The target was 30S ribosomal protein S6 from Embryophyta.

Target sequence: MPLYDFVVMVKPAVDRRGLVELMKRLGERVYSRNGVVTNIKSFGRVNLAYGIRKRDGRFFEGQMMQMSIMVPPAFPQELNFLNKDERLLRWMLIKNRGNNWSKVGKET

Starting binder sequence: GKESKEAKEAAKLFIDFFNAFTKHLSKEQKKELKKDFLAGNVYLSGLKSKKSIKIARKAAIKALKKLEQ

The two are predicted to dock like this:
Amino acid sequence: MPLYDFVVMVKPAVDRRGLVELMKRLGERVYSRNGVVTNIKSFGRVNLAYGIRKRDGRFFEGQMMQMSIMVPPAFPQELNFLNKDERLLRWMLIKNRGNNWSKVGKET
Amino acid sequence: GKESKEAKEAAKLFIDFFNAFTKHLSKEQKKELKKDFLAGNVYLSGLKSKKSIKIARKAAIKALKKLEQ
Repeated sequence: MPLYDFVVMVKPAVDRRGLVELMKRLGERVYSRNGVVTNIKSFGRVNLAYGIRKRDGRFFEGQMMQMSIMVPPAFPQELNFLNKDERLLRWMLIKNRGNNWSKVGKET
Repeated sequence: GKESKEAKEAAKLFIDFFNAFTKHLSKEQKKELKKDFLAGNVYLSGLKSKKSIKIARKAAIKALKKLEQ
């Protein structure tokens, strides 16, 4: 089963409970497709040079998270629900071909 | 054209996000990430045209290549 990495950036006003809820919803989608979540990592708050325009304003800061998942190859076709979540500023999904860039667990 | 200009601007905004992510990666992690981008199975939010996706992906690979040298 292919390994993917989700990198997401969330609006800065979303609190810890909102972040957890969002990660749970992502995980539920993965589970419903017979996948597994192998790792979650937070990069905390990050800054943007140009900013991201949304309906409620322009954002030069976000909260960055990474979720490592194993899902069937058809899963990326179902990412439209992310475009409907107003808490998300940006995301990318990367198929990991066994490379170690995403590393499971903590780094020192 | 107008559409080409919009594609370049959308790609620029994606690269802003991409650079914010790669700041957390070591030189070796960036080298490995480049391999995944070269393989081509990436899904990038905020890029609506094939042209913008192509520009953004090429720019990301170029940025990662600089870090290998």

All structures, contacts and effects on binding were computed predictions, and none was measured.

## Variant 1

The Asp16Glu/Phe17Met/Phe21Tyr variant's affinity was estimated to be far lower than that of the starting binder, the initial reference. In the binder's first helix, Phe17 had lain against target Val7, Met9, Met64, Arg90, Trp91 and Met92. Methionine lost Val7, Met64 and Trp91, which suggested that it filled this largely hydrophobic site poorly. Binder Glu16 kept the hydrogen bonds to the target backbone, while Tyr21 bonded to target Asp5 and left Phe43, Met64, Met92 and Trp101.

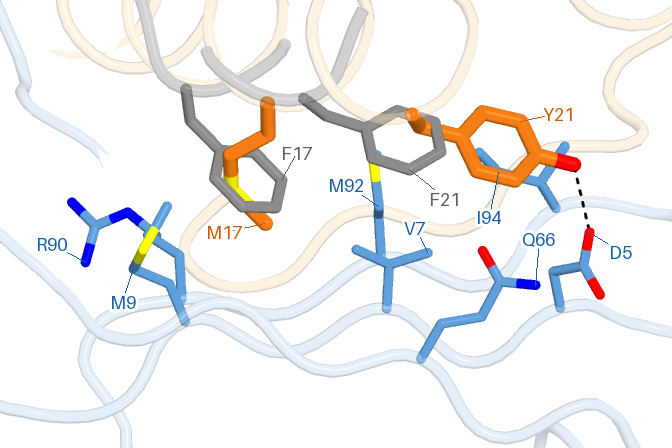
Phe17Met and Phe21Tyr near target Val7, Met9, Asp5 and Met92, with old side chains in gray, new ones in orange and target residues in blue. Here and below, any dashes link polar atoms that lie close in one sampled model; the description keeps to bonds found in a majority of the models.

## Variant 2

Predicted binding after Asp16Leu/Lys35Gln/Ser45Trp was much worse than that of the reference. No reliable bound structure emerged. Binder Asp16 had hydrogen-bonded to the backbone of target Ala49 and Tyr50, which a leucine side chain cannot do. Tryptophan also added bulk where binder Ser45 had bonded to target Arg90 and Trp91, and Gln35 replaced a lysine touching target Asn99.

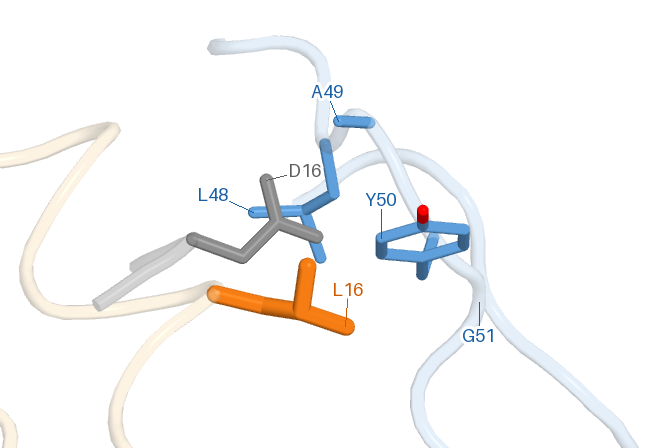
Asp16Leu beside target Leu48, Ala49, Tyr50 and Gly51.

## Variant 3

Variant Phe21Ile/Glu32Pro/Asp36Glu showed a large computed loss in affinity. Its placement on the target was uncertain. Isoleucine removed the binder ring that had met target Val7, Phe43, Met64, Met92 and Trp101. In the binder's second helix, proline may have distorted the backbone, and the longer Glu36 may have misaligned the hydrogen bonds to target Arg97, Asn99 and Trp101.

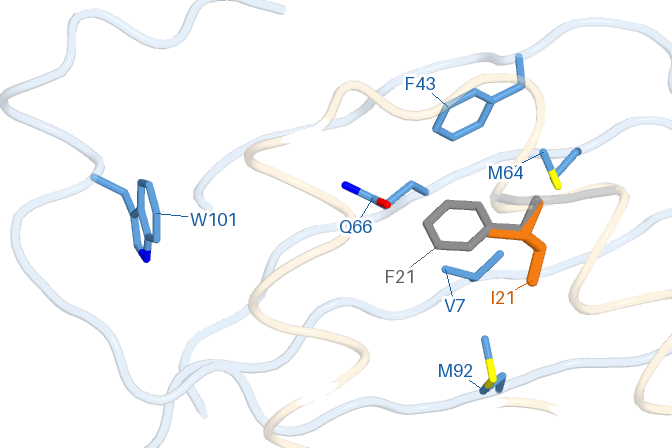
Phe21Ile among target Val7, Phe43, Met64, Met92 and Trp101.

## Variant 4

The Phe17Leu variant's estimated affinity fell far below that of the reference. This mutation alone left the binding mode unresolved. Leucine is hydrophobic but lacks a broad, flat ring, so the site between target Val7, Met9, Met64 and Met92 appeared to need phenylalanine's size and shape as well.

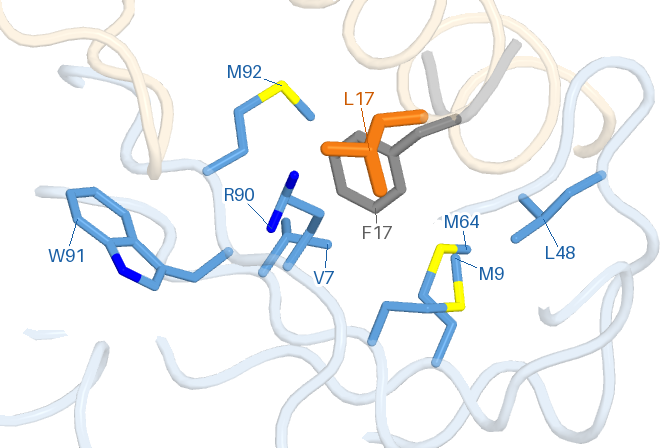
Phe17Leu among target Val7, Met9, Met64, Trp91 and Met92.

## Variant 5

Binding after Asp16Lys/Leu33Arg/Tyr43Arg was predicted to be much weaker than for the reference. No dependable complex was obtained. Lysine could not accept the hydrogen bonds of binder Asp16. The arginines probably introduced unfavorable charge, since binder Leu33 had touched target Ile94 and Trp101, and binder Tyr43 had covered target Pro76, Leu79, Trp91 and Leu93.

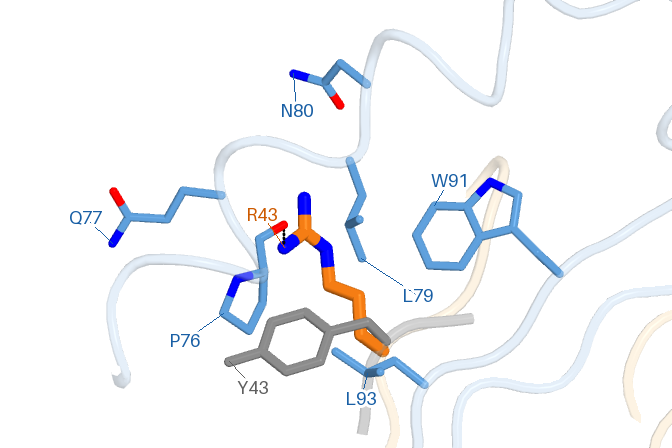
Tyr43Arg near target Pro76, Leu79, Trp91 and Leu93.

## Variant 6

Variant Ala10Leu/Leu25Phe/Leu44Phe suffered a large predicted loss in affinity. Binder Phe25 newly reached target Trp101, Phe44 met target Arg90 and Met92, and position 10 stayed off the interface. However, binder Phe14 and Phe18 lost target Met92, and His24 lost target Phe43. The combined bulk may have disturbed the seating of the first helix.

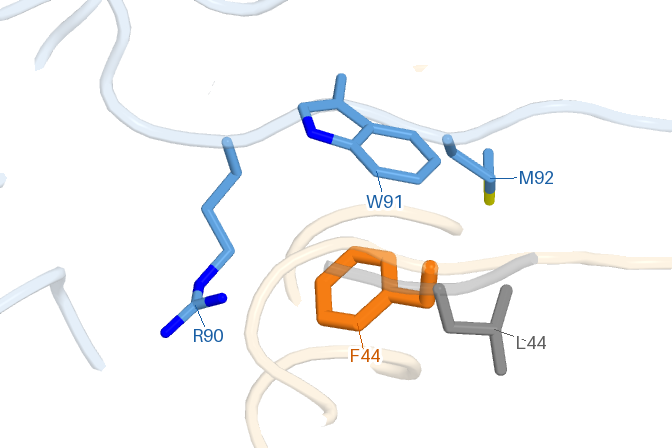
Leu44Phe beside target Arg90, Trp91 and Met92.

## Variant 7

The affinity of Phe14Trp/Phe18His/Val42Tyr was estimated to be far below that of the reference. The binder could not be placed with confidence. Its Phe14 and Phe18 had rested on target Met92, and Val42 on target Ile94. Larger or more polar replacements plausibly fitted this nonpolar strand surface less well.

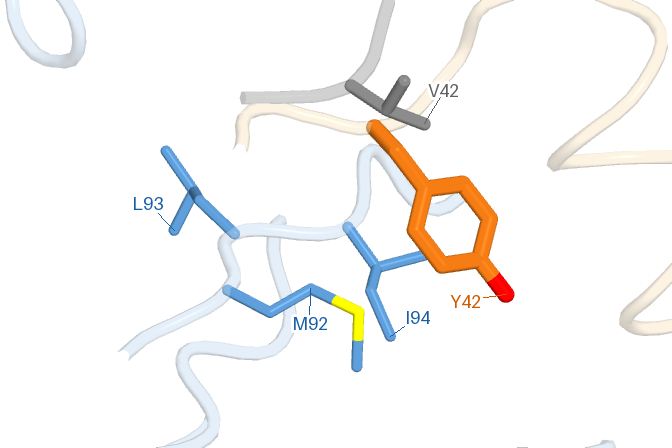
Val42Tyr beside target Met92, Leu93 and Ile94.

## Variant 8

Modelled binding after Glu32Ser/Tyr43Ile/Ser45Gln was much poorer than that of the reference. Binder Ile43 kept its backbone pairing with target Leu93 but lost Leu79 and Trp91. Binder Gln45 traded the hydrogen bonds to target Arg90 and Trp91 for a bond to Asn83, and Ser32 lost target Asn99. Together, these changes probably loosened the binder's strand and second helix.

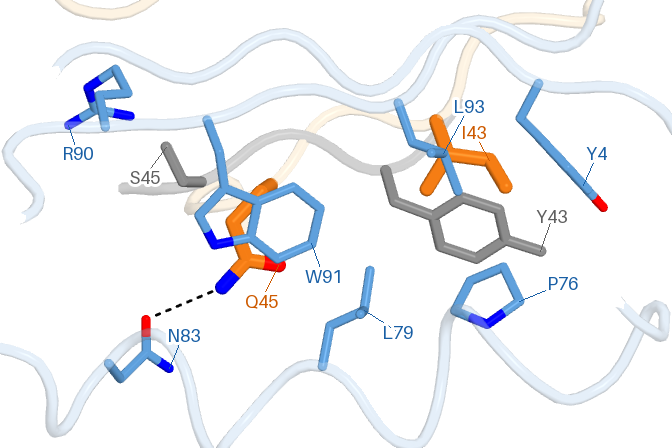
Tyr43Ile and Ser45Gln near target Pro76, Leu79, Asn83, Trp91 and Leu93.

## Variant 9

Variant Ala39Pro/Asn41Thr/Ser45Arg gave a steep drop in computed affinity. Its bound position was undetermined. Binder Ala39 had touched target Arg97, while Asn41 and Ser45, flanking the binder's strand, had paired with the backbone of target Lys95 and Trp91. Proline and branched threonine may have strained the approach to the strand, and arginine may have been repelled by target Arg90.

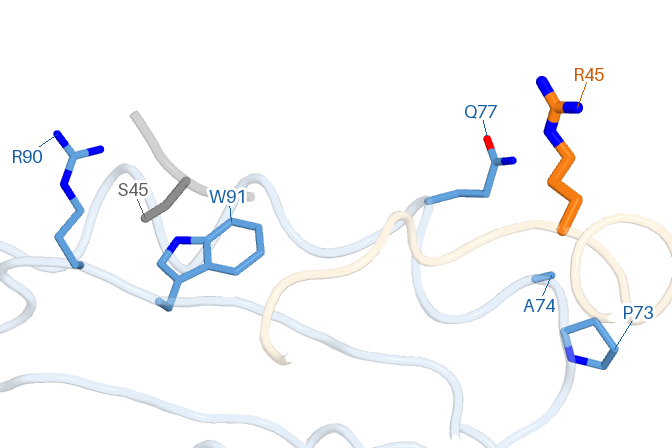
Ser45Arg, laid onto the reference's pose, with target Pro73, Ala74, Gln77, Arg90 and Trp91.

## Variant 10

The Gly46Met variant's affinity was estimated to be much lower than the reference's. This binder loop position went from grazing target Arg90 to resting against it, and binder Glu9 gained a hydrogen bond to target Tyr50. However, binder Asp36 lost its bonds to target Arg97 and Trp101, and Phe37 lost target Ile94. The loop may have needed glycine's conformational freedom.

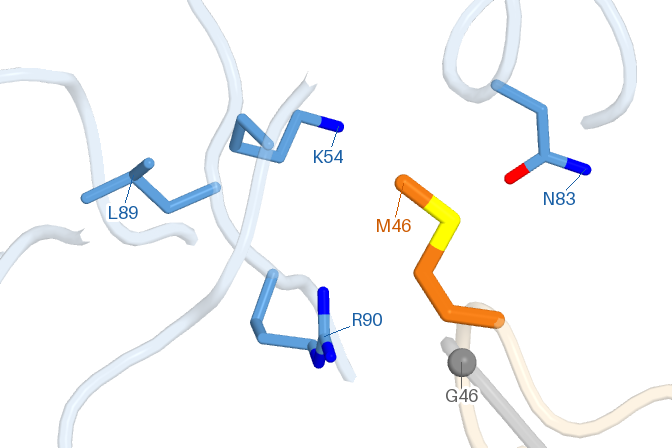
Gly46Met near target Lys54, Asn83, Leu89 and Arg90.

## Variant 11

Predicted binding after Phe17Ile/Phe21Tyr/Asp36His was far worse than that of the reference. Binder Tyr21 kept its predecessor's partners, added target Ile94 and hydrogen-bonded to target Gln66. Binder His36 exchanged the aspartate's hydrogen bonds for a bond to the backbone of target Lys95. Binder Ile17 lost target Val7, Met9 and Met64, making the missing ring a likely contributor.

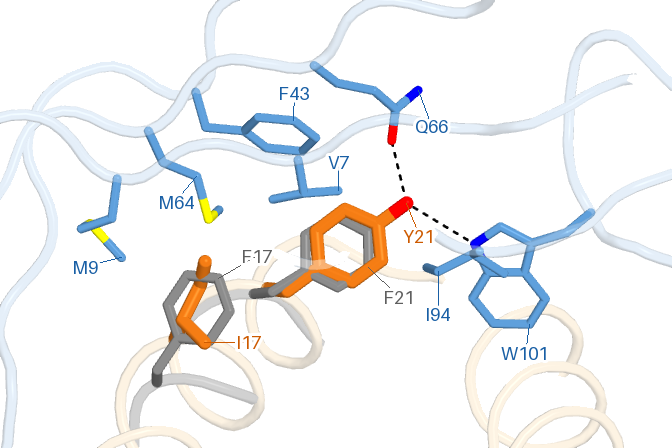
Phe21Tyr and Phe17Ile among target Val7, Met9, Phe43, Met64 and Gln66.

## Variant 12

Variant Leu13Glu/Phe21Tyr/Tyr43Met showed a predicted gain in affinity and became the reference. Binder Leu13 had only brushed the target, whereas Glu13 formed salt bridges with target Arg53 and Arg90 and lay against Tyr50 and Ile52. Binder Tyr21 lost target Trp101 but hydrogen-bonded to Gln66, this time with Phe17 intact. Binder Met43 kept target Pro76, Trp91 and Leu93 but lost Leu79. The new polar interactions offered a plausible explanation, although no mutation was tested alone.

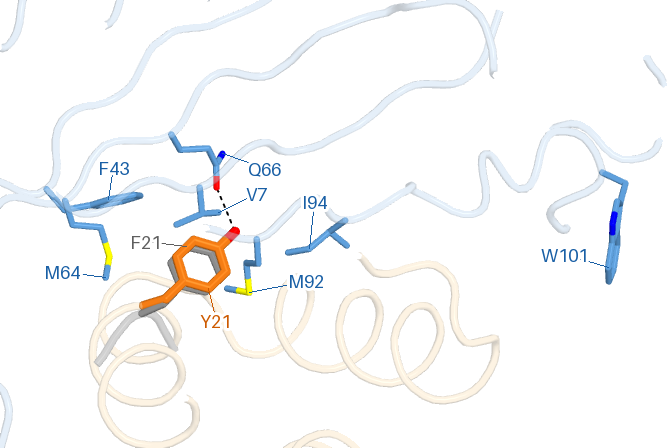
Phe21Tyr among target Val7, Phe43, Met64, Gln66 and Met92.

## Variant 13

The estimated affinity of Lys12Val/His24Trp/Val42Leu was far lower than that of the new reference. Binder positions 12 and 24 still touched target Tyr50 and Phe43, respectively, and binder Glu9 gained a salt bridge with target Arg53. Binder Leu42, however, lost target Ile94 and only skimmed Leu93. Valine may have suited the strand better, but the contacts did not fully explain so large a drop.

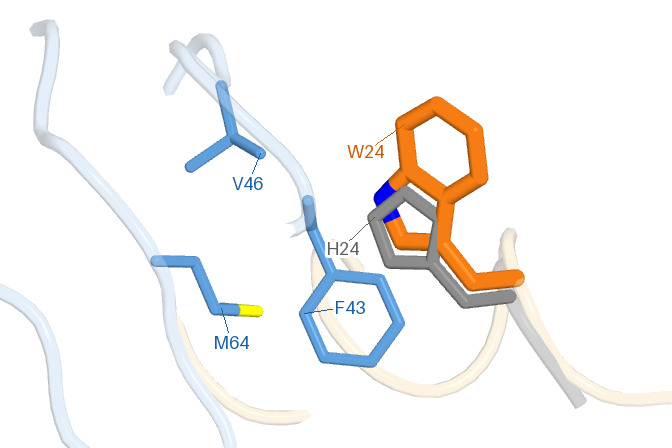
His24Trp near target Phe43, Val46 and Met64.

## Variant 14

Binding after His24Asn was predicted to be worse than that of the reference. Binder His24 had rested on target Phe43, which asparagine scarcely reached. Binder Gln29 and Glu32 regained target Trp101, and Tyr21 gained target Ile94, apparently without compensating. A ring at this helix position therefore seemed useful.

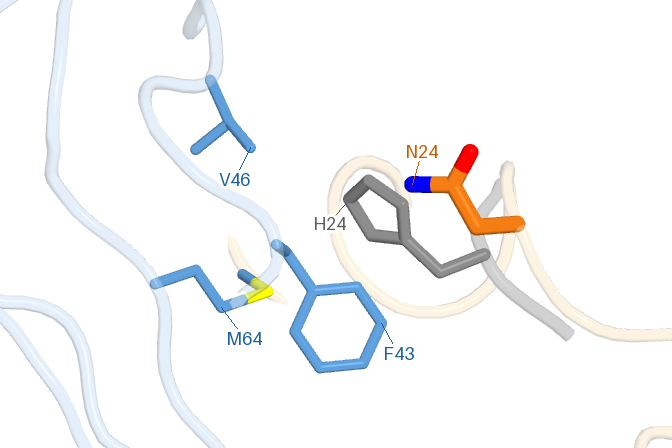
His24Asn near target Phe43, Val46 and Met64.

## Variant 15

Variant Lys12Phe/Ala20Gly/Leu44Phe showed essentially no change in computed affinity and was not carried forward. Binder Phe12 kept target Tyr50, Gly20 largely lost target Val46, and Phe44 added target Arg90 to its Met92 contact. Binder Glu13 lost its salt bridge with target Arg53. Gains and losses may have cancelled, and Phe44 appeared tolerable in this combination.

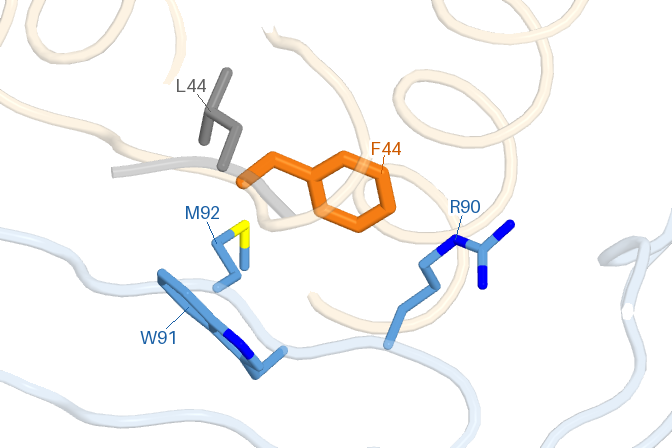
Leu44Phe next to target Arg90, Trp91 and Met92.

## Variant 16

The Glu9Val/Asp16Ile/Tyr21Ser variant's affinity was estimated to be far below the reference's. Binder Val9 lost the hydrogen bond to target Tyr50, and Ile16 lost those to the backbone of target Ala49, Tyr50 and Gly51. Binder Ser21 retained only target Met64. The first helix had thus given up both polar anchoring and aromatic packing, which probably accounted for the result.

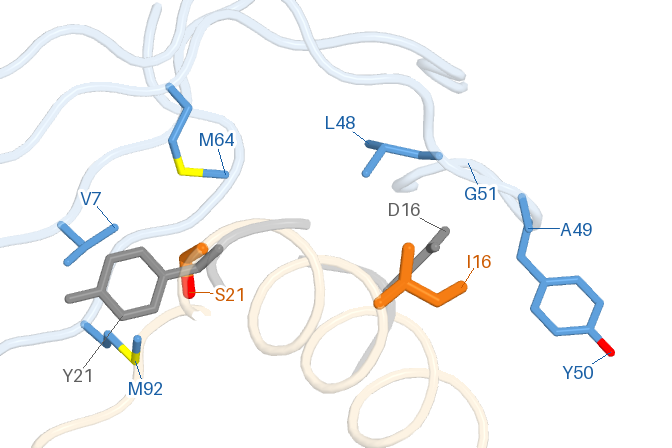
Tyr21Ser and Asp16Ile with target Val7, Ala49, Tyr50, Gly51, Met64 and Met92.

## Variant 17

Predicted binding after Leu44Met was better than that of the reference, and the mutation was carried forward. In the binder's strand, Leu44 had lain against target Met92, whereas methionine only grazed Trp91 and Met92. Binder Val42 gained target Met92 as Phe18 lost it. The contacts did not explain the improvement, although the flexible side chain may have eased local packing.

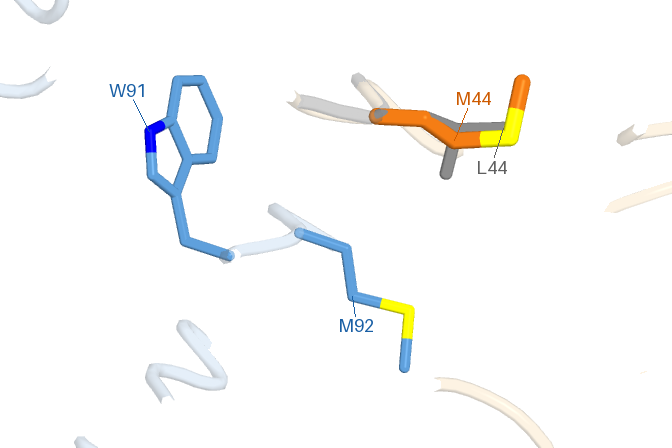
Leu44Met beside target Trp91 and Met92.

## Variant 18

Variant Asp16Tyr/Phe17Lys/His24Glu gave a large predicted loss in affinity against the updated reference. The binder shifted on the target, and its Tyr16 made no stable contact. Binder Lys17 left the hydrophobic site for target Leu48, Tyr50 and Ile52, close to the like charge of Arg90. Binder Glu24 formed a salt bridge with target Lys41, which apparently could not offset the lost anchors.

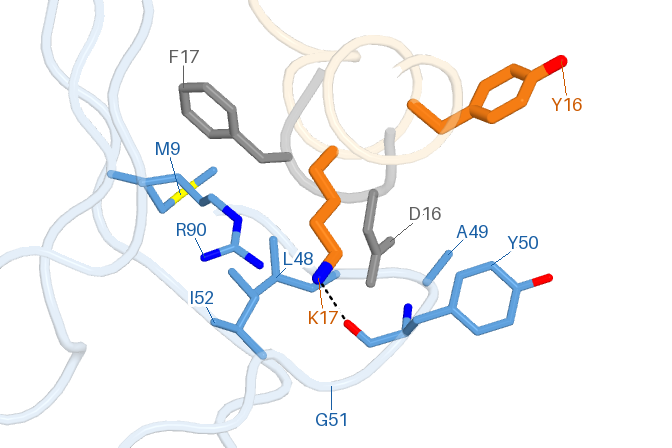
Phe17Lys and Asp16Tyr near target Met9, Leu48, Tyr50, Ile52 and Arg90.

## Final design

The best design was variant 17, carrying Leu13Glu/Phe21Tyr/Tyr43Met/Leu44Met. It had a confidently modelled interface and was predicted to bind far better than the starting binder.

Final binder sequence: GKESKEAKEAAKEFIDFFNAYTKHLSKEQKKELKKDFLAGNVMMSGLKSKKSIKIARKAAIKALKKLEQ

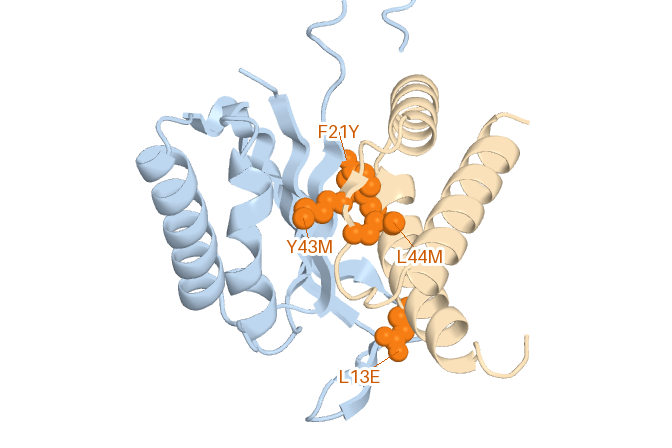
The final complex, with the target in pale blue, the binder in pale orange and side chains differing from the start as orange spheres.

The predictions favored a binder whose first helix placed aromatic rings on the target's hydrophobic strands. Binder Phe17 covered target Val7, Met9, Met64 and Met92, and even leucine was a poor substitute. Binder Tyr21 extended this packing and bonded to target Gln66, while His24 met target Phe43. Acidic residues suited the adjoining surface, with binder Asp16 bonding to the backbone of target Ala49, Tyr50 and Gly51, and Glu13 pairing with target Arg53 and Arg90.

The predictions also favored backbone pairing of binder residues 41, 43 and 45 with target Lys95, Leu93 and Trp91. The preferred side chains there were a compact valine at 42, flexible methionines at 43 and 44, and small residues at 45 and 46. Single mutations argued against replacing binder Phe17 with leucine, His24 with asparagine or Gly46 with methionine. Combined mutations argued, less directly, against replacing Asp16, shrinking residue 21, enlarging residues 42 or 45, and putting proline in the second helix or positive charge on the hydrophobic face.